Substitutions in a nanobody designed against the RNA-binding protein KhpA

The binder, a nanobody, covers a largely hydrophobic helical surface and an adjoining N-terminal loop of the RNA-binding protein KhpA from Chloroflexota. All structures and binding effects described here are computed estimates that only experiment could confirm.

Target sequence: MADNQEPKTPEELVKYIASNLVENTDEISIETVEEENKIILRLTVDENDKGKIIGKNGKIAKSIRNVLKLASTKDKNRYILEII

Starting binder sequence: QLQLQESGPGLVKPSETLSLTCTVSGGSIYTPGYYWSWIRQPPGKGLEWIGHILVNLGADYNPSLENRVTISVDTSKNQFSLKLSSVTAADTAVYYCARLNVLDPEDGEYDYRGQGTLVTVSS

The predicted pose of the binder on its target:
Amino acid sequence: MADNQEPKTPEELVKYIASNLVENTDEISIETVEEENKIILRLTVDENDKGKIIGKNGKIAKSIRNVLKLASTKDKNRYILEII
Amino acid sequence: QLQLQESGPGLVKPSETLSLTCTVSGGSIYTPGYYWSWIRQPPGKGLEWIGHILVNLGADYNPSLENRVTISVDTSKNQFSLKLSSVTAADTAVYYCARLNVLDPEDGEYDYRGQGTLVTVSS
């Protein structure tokens, strides 16, 4: 078996992070919307898990956005996280 | 247990490139959700963050060093590396490699850190 389960894209990494935070991993989904130099990742989780993604004082969401900022420096796309 | 070990030359001439490797054992560098980091401590001074990398995604660097630093990964050897170009005496320091959970970045508390390796820049 190959080690192909680690994230290779910003979308995959966000999904991986979310899966370690939520109780209902089957409800995690990401819709990717591409605009000119902007990529919007719309993360949906079970309603009872949304607070876990945001975290106290928004700290977890901020950490996820920092990961996306790093990815933006690599591929020149601005990644935007929207938690729905 | 995960262990990190720095290796590389302890003496580097001014204007040349400092090159260090961190070997990870007892765990995989592919484990997602971690920044793999380089930090240093000049003699008599505090710790300075050099930069870090998320495997397969990208690297971020201390703005004061970013034009001279590259961090890279060799997953086949379970290693990540630091290259710092155009060194001067100010780059003399103990260099450490370290791991940081991306969800715990507030105070930079590394969960694993190597023992450190002294690099002296001298002609």
């Amino acid at each position: 078996m190959a080690d192909n389960q680690e994230p290779k894209t910003p979308e995959e990494l966000v999904k991986y992070i979310a899966s370690n935070l939520v109780e209902n991993t089957d409800e995690i989904s990401i819709e990717t919307v591409e605009e000119e130099n902007k990529i919007i990742l719309r993360l949906t989780v079970d309603e009872n898990d949304k607070g876990k993604i945001i975290g106290k004082n928004g700290k977890i969401a901020k950490s996820i956005r920092n990961v996306l900022k790093l990815a933006s420096t690599k591929d020149k796309n601005r990644y935007i996280l929207e938690i729905i | 247990q995960l262990q990190l070990q720095e290796s590389g030359p302890g003496l580097v001439k001014p204007s040349e490139t400092l090159s260090l490797t961190c070997t990870v054992s007892g765990g995989s560098i592919y484990t997602p959700g971690y920044y793999w980091s380089w930090i240093r401590q000049p003699p008599g001074k505090g710790l300075e963050w050099i930069g870090h990398i998320l495997v397969n995604l990208g690297a971020d660097y201390n703005p004061s060093l970013e034009n001279r630093v590259t961090i890279s990964v060799d997953t086949s050897k379970n290693q990540f590396s630091l290259k710092l170009s155009s060194v001067t005496a100010a780059d003399t320091a103990v260099y450490y490699c370290a791991r940081l959970n991306v969800l715990d970045p507030e105070d930079g508390e590394y969960d694993y850190r190597g023992q450190g390796t002294l690099v002296t820049v001298s002609s």

Numbering is sequential along each chain and follows no antibody scheme. In the starting model, binder Y30 in CDR1 rests on target E6, and binder P32 on target P7 and Y16. In CDR2, L54 meets target V67 and L70, N56 forms a backbone hydrogen bond with target K74, and L57 lies against target T9, P10 and L13. In CDR3, V102 touches target V67, and L103 touches target I17 and L21. Each candidate is made from the running best, initially this design, and compared with it. Substituted positions always belong to the binder.

Were the binder to take on L to E at position 57, the predicted result would be weaker binding. Leucine sits against target T9, P10 and L13, whereas the glutamate variant cannot be placed reliably on the target. Burying a charge in this mostly nonpolar patch is probably costly. The starting design is kept.

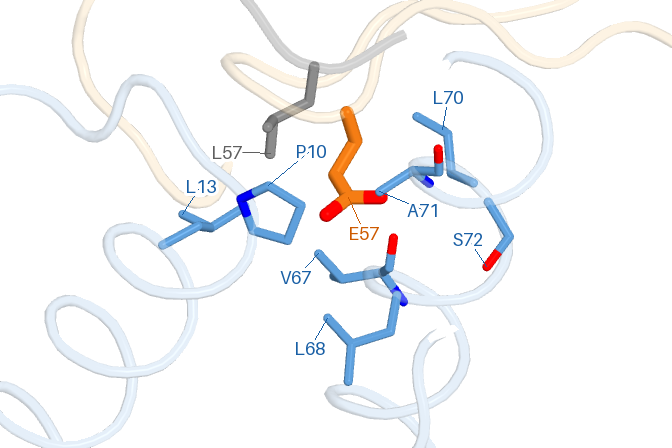
L to E at position 57, overlaid on the earlier pose, with the old side chain gray, the new one orange and target residues including P10, L13 and L70 blue. These views use one predicted model apiece and draw its polar contacts as dashes; the text counts only contacts that most of the models share.

With Y to F at position 35 and L to W at position 54 introduced, the computed affinity falls. Beforehand, binder Y35 only grazes target N66, V67 and L70, and binder L54 rests on the latter two. The candidate has no dependable pose. Tryptophan may crowd the helix, or the tyrosine hydroxyl may matter, but the effects cannot be separated. Neither substitution is retained.

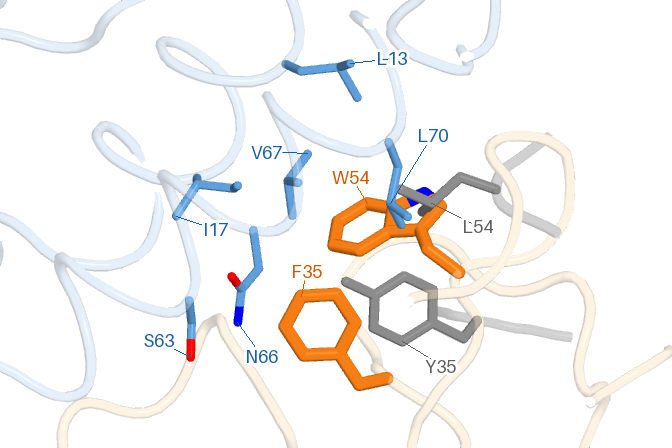
Y to F at position 35 and L to W at position 54, with target N66, V67 and L70.

The binder bearing L to I at position 57 is predicted to engage the target far more tightly than the running best does. Isoleucine preserves the contacts with target T9, P10 and L13 and adds L70 and A71. The two side chains have the same size, so the gain likely comes from shape, with branching nearer the backbone fitting better between the target helices. This candidate becomes the running best.

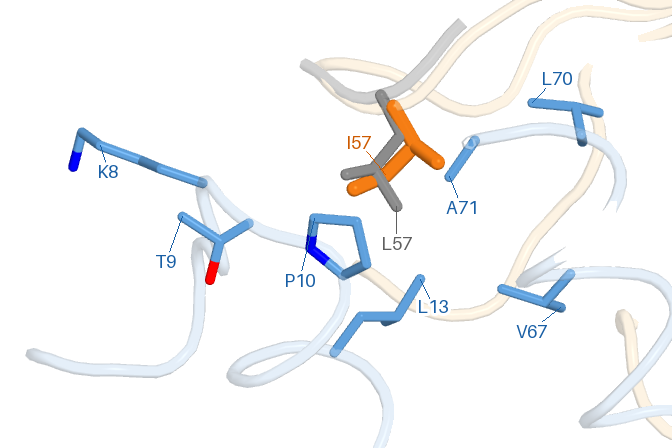
L to I at position 57, with target T9, P10, L13, L70 and A71.

Were P to W at position 32 adopted, a large loss of binding would be expected. Tryptophan keeps proline's contacts with target P7 and Y16 and reaches L13 and I17 as well. However, binder L54 loses target L13, and binder I57 loses target T9 and P10. The bulky ring appears to win its contacts by displacing CDR2, and proline stays.

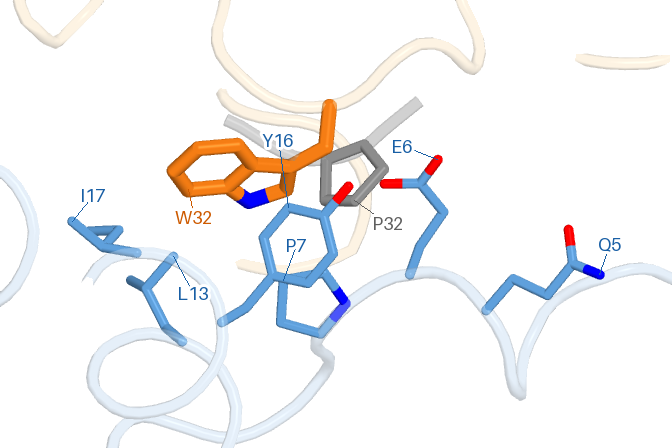
P to W at position 32, with target P7, L13, Y16 and I17.

With Y to F at position 35 and V to I at position 102 introduced, the modelled affinity falls sharply. In the running best, binder Y35 leans on target L70 and binder V102 on target V67, while the candidate finds no convincing placement. Removing a hydroxyl and adding a methylene are small changes, and neither can be blamed alone. Both are dropped.

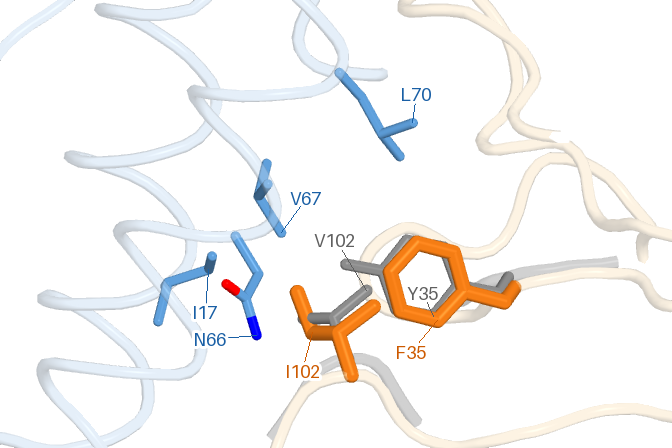
Y to F at position 35 and V to I at position 102, with target I17, V67 and L70.

The binder bearing Y to R at position 30 is computed to engage the target more tightly than the running best does. Arginine lies against target E6 as tyrosine does, but also forms a salt bridge with it. Binder N56 gains a hydrogen bond to the same glutamate, while binder I57 loses target L70. Charge pairing plausibly explains the improvement, and R30 is carried forward with I57.

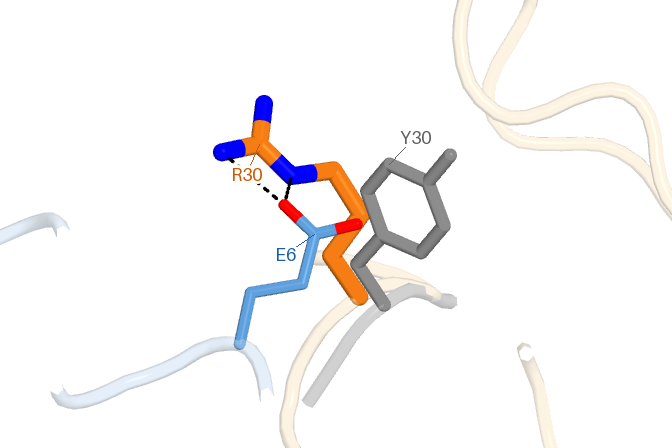
Y to R at position 30, with target E6.

Were the binder to take on P to V at position 32, the predicted result would be much weaker binding. Proline fits against target P7 and Y16, but with valine the bound arrangement is uncertain. Since valine is similar in size, the shape of the proline ring or its restraint on the backbone may be what counts. The running best is unchanged.

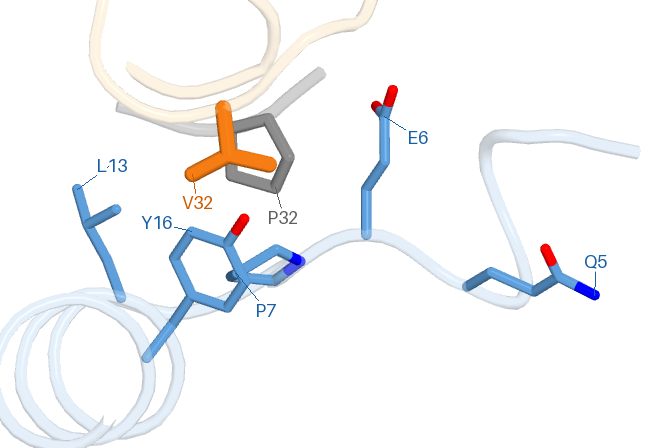
P to V at position 32, with target P7, L13 and Y16.

With G to E at position 58 introduced, the expected affinity drops steeply. Glycine only brushes target L70 and K74, and the variant yields no trustworthy complex, although that lysine might seem a natural partner for glutamate. The position may lack room for a side chain or require a backbone conformation that favors glycine, which is kept.

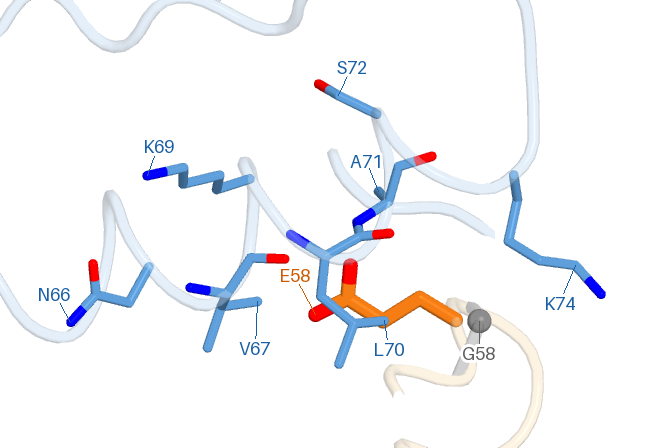
G to E at position 58, overlaid on the earlier pose, with target L70, A71 and K74.

The binder bearing Y to Q at position 35 is predicted to hold the target far less tightly than the running best does. Tyrosine lies on target L70, whereas the glutamine variant has no well-defined binding mode. A flexible polar amide is probably a poor replacement for a broad ring against leucine. Tyrosine remains.

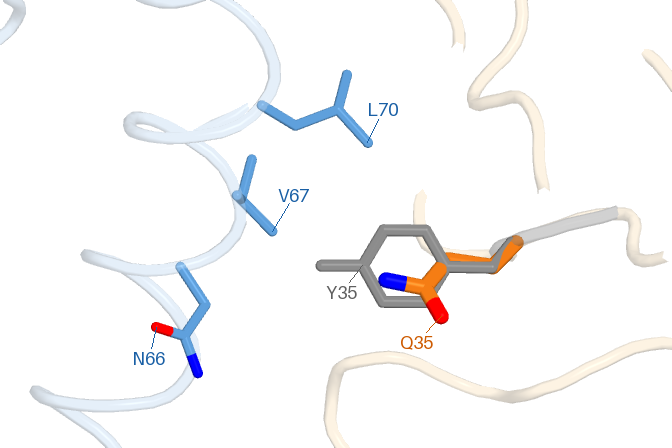
Y to Q at position 35, overlaid on the earlier pose, with target N66, V67 and L70.

Were L to V at position 103 adopted, the computed binding would be about the same. Leucine spans target I17, L21 and I60, of which the shorter valine reaches only I60. Binder V102 picks up target I17, which may compensate, while binder A59 loses its backbone hydrogen bond to target T73. The running best keeps leucine.

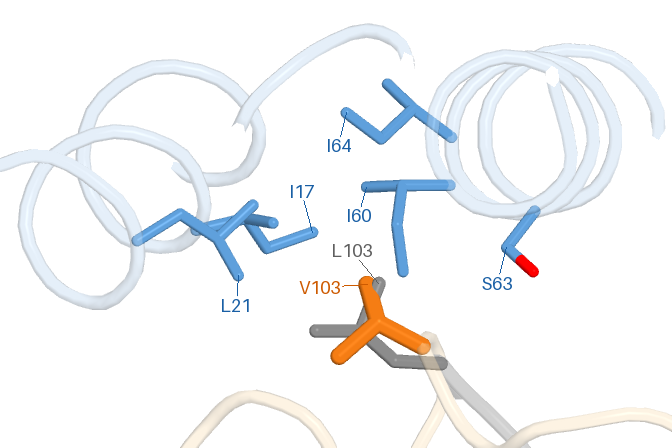
L to V at position 103, with target I17, L21 and I60.

With V to Q at position 102 introduced, the predicted affinity falls by a wide margin. Valine makes a nonpolar contact with target V67, and no reliable pose emerges with glutamine. The longer, polar side chain would likely be hard to accommodate there without hydrogen-bond partners. The substitution is set aside.

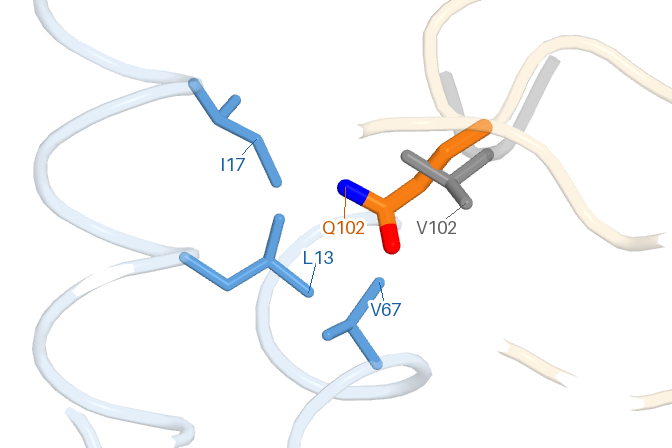
V to Q at position 102, overlaid on the earlier pose, with target L13, I17 and V67.

The binder bearing P to F at position 32 is modelled as engaging the target far less tightly than the running best does. Phenylalanine adds target L13 to the contacts with P7 and Y16, and binder I57 regains target L70. Yet binder R30 no longer packs against target E6, and binder N56 loses its hold on target K8 and the P7 backbone. As with tryptophan, an aromatic ring here seems to unsettle other contacts, so proline is retained.

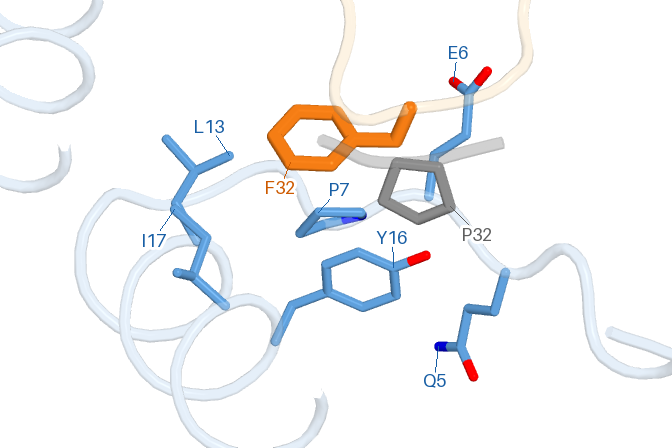
P to F at position 32, with target E6, P7, L13 and Y16.

Were the binder to take on R to M at position 30 and P to A at position 105, essentially no change in binding would be expected. Methionine touches target E6 without the salt bridge, and alanine gives up proline's faint contact with target S63. Elsewhere, binder E106 gains packing and a salt bridge with target K62, binder I57 regains target L70, and binder L103 loses target L21. These shifts may cancel, and neither substitution is carried forward.

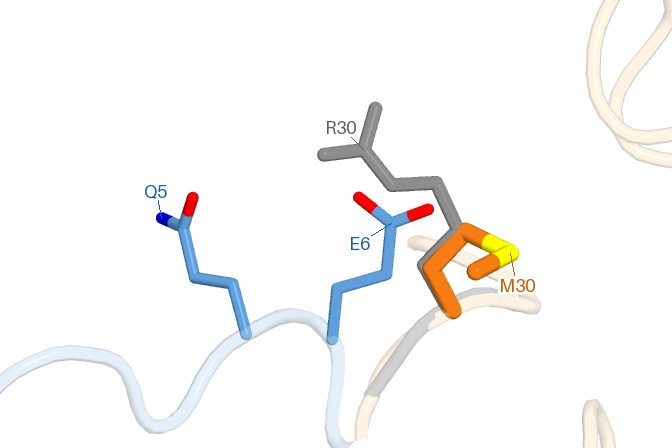
R to M at position 30, with target Q5 and E6.

With E to F at position 106 introduced, the computed affinity declines greatly. Glutamate only skims target K59 in the running best, yet the variant cannot be positioned with confidence. So slight a contact does not explain the loss, although an acidic group may suit the nearby target lysines better than an aromatic ring does. Glutamate stays.

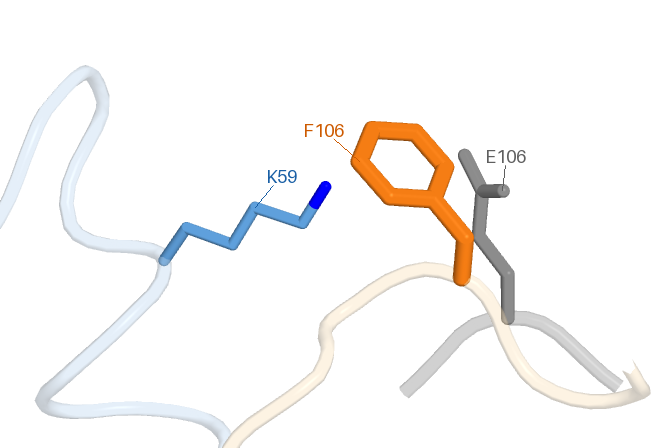
E to F at position 106, overlaid on the earlier pose, with target K59.

The binder bearing V to G at position 55 is expected to engage the target less tightly than the running best does. Neither residue makes a lasting contact with the target, but neighbouring binder N56 loses its hydrogen bonds to target E6 and the P7 backbone, along with its contact with K8. Valine probably acts indirectly by keeping CDR2 in shape, and it is retained.

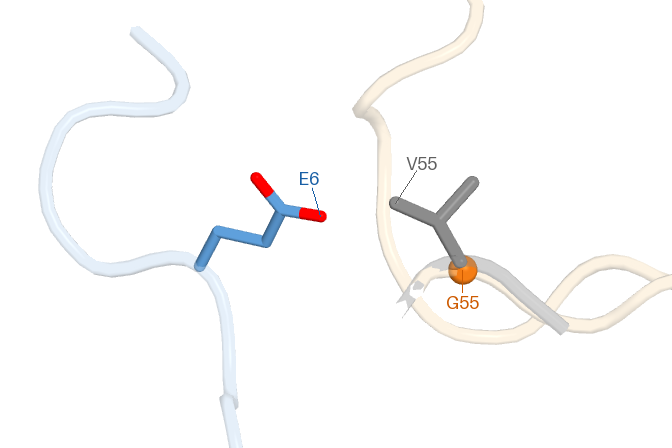
V to G at position 55, with target E6.

Were Y to L at position 35 adopted, the modelled result would be a loss of binding. Tyrosine packs against target L70, which leucine scarcely reaches. Taken with the glutamine result, this suggests that nonpolar character helps but does not replace the reach of the ring. The running best stands.

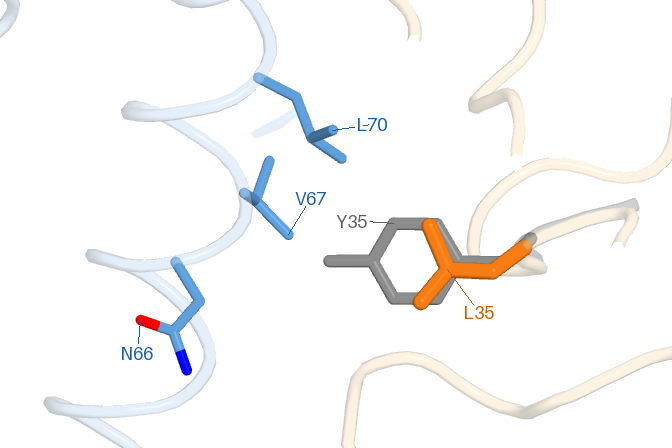
Y to L at position 35, with target N66, V67 and L70.

With A to T at position 59 introduced, the predicted affinity holds roughly steady. Both residues form a backbone hydrogen bond with target T73, and the larger side chain adds no contact, which probably explains the similarity. Alanine is kept.

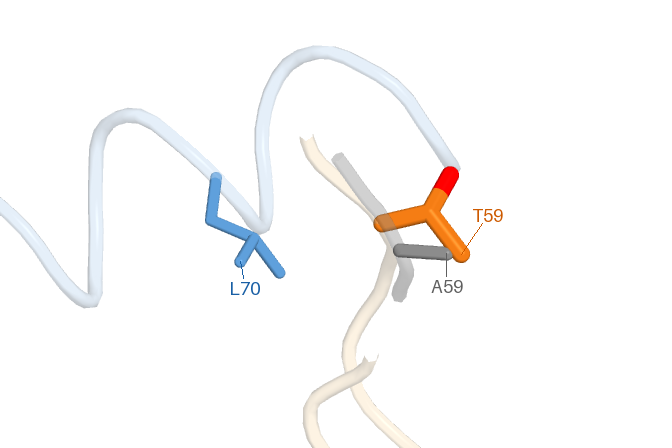
A to T at position 59, with target L70.

The binder bearing A to N at position 59 and D to L at position 60 is predicted to engage the target more tightly than the running best does. Asparagine gives up the backbone hydrogen bond to target T73 and only grazes that residue and L70. Leucine rests on target L70 as aspartate does, and binder E106 gains a salt bridge with target K62. Replacing a charge with a hydrocarbon beside a leucine is a plausible benefit, although neither substitution is tested alone. Both join the running best.

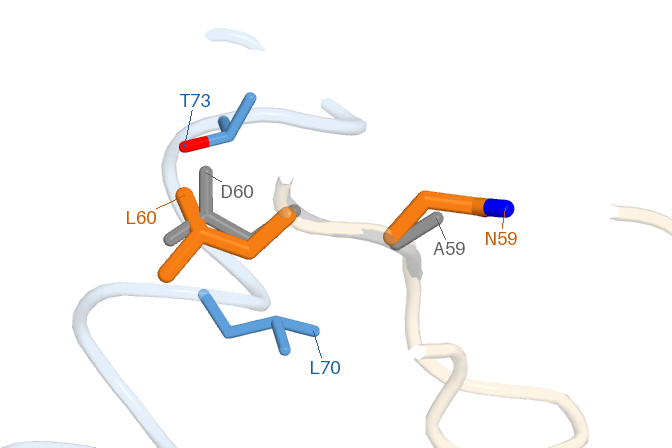
A to N at position 59 and D to L at position 60, with target L70 and T73.

Were the binder to take on N to G at position 56 and N to T at position 59, the computed result would be weaker binding. Binder N56 hydrogen-bonds to target E6 and the P7 backbone and lies against K8, whereas glycine merely brushes target K8 and K74. Threonine restores the backbone hydrogen bond to target T73, but binder E106 loses its salt bridge with target K62. Losing the polar contacts of position 56 may contribute, as with the position 55 variant, but that effect is not isolated. Neither substitution is kept.

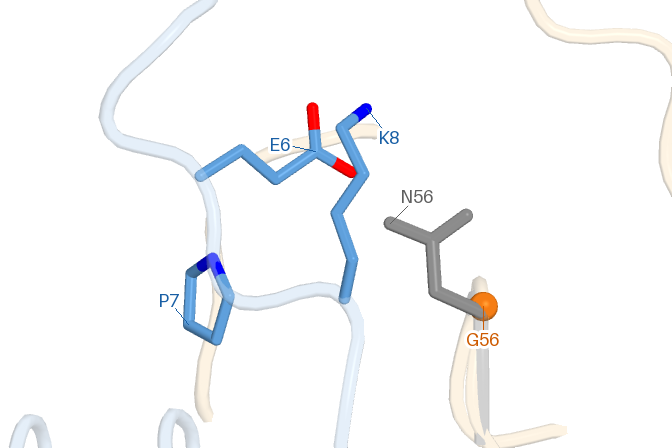
N to G at position 56, with target E6, P7 and K8.

The best design overall differs from the start by R30, I57, N59 and L60. It has a confidently modelled interface and is predicted to bind far more tightly than the starting design.

Final binder sequence: QLQLQESGPGLVKPSETLSLTCTVSGGSIRTPGYYWSWIRQPPGKGLEWIGHILVNIGNLYNPSLENRVTISVDTSKNQFSLKLSSVTAADTAVYYCARLNVLDPEDGEYDYRGQGTLVTVSS

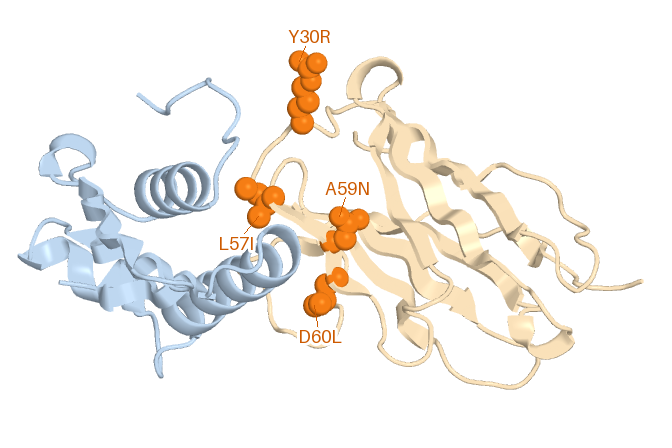
The whole final complex, with the target pale blue, the binder pale orange and side chains that differ from the start as orange spheres.

The predictions favor a binder that covers the target helices with closely fitted nonpolar side chains. Isoleucine at position 57 suits target T9, P10, L13 and A71, and gives the largest predicted gain of the series. Binder Y35, L54 and L60 gather around target L70, with tyrosine preferred over leucine or glutamine at position 35. Binder V102 covers target V67, and binder P32 fits target P7 and Y16 better than any replacement tried. Position 103, facing target I17 and I60, accepts leucine or valine, and position 59 also tolerates some variation.

Around this core, the predictions favor complementary polar groups: arginine at position 30 for target E6, asparagine at position 56 for the target loop from E6 to K8, and glutamate at position 106 for target K62. They also favor keeping binder V55 and G58, which may shape CDR2 despite making little or no contact. They disfavor glutamate at position 57 or 58, glutamine at position 35 or 102, and aromatic rings at position 32 or 106. At position 32 in particular, the extra contacts of a larger side chain come at the expense of the surrounding interface.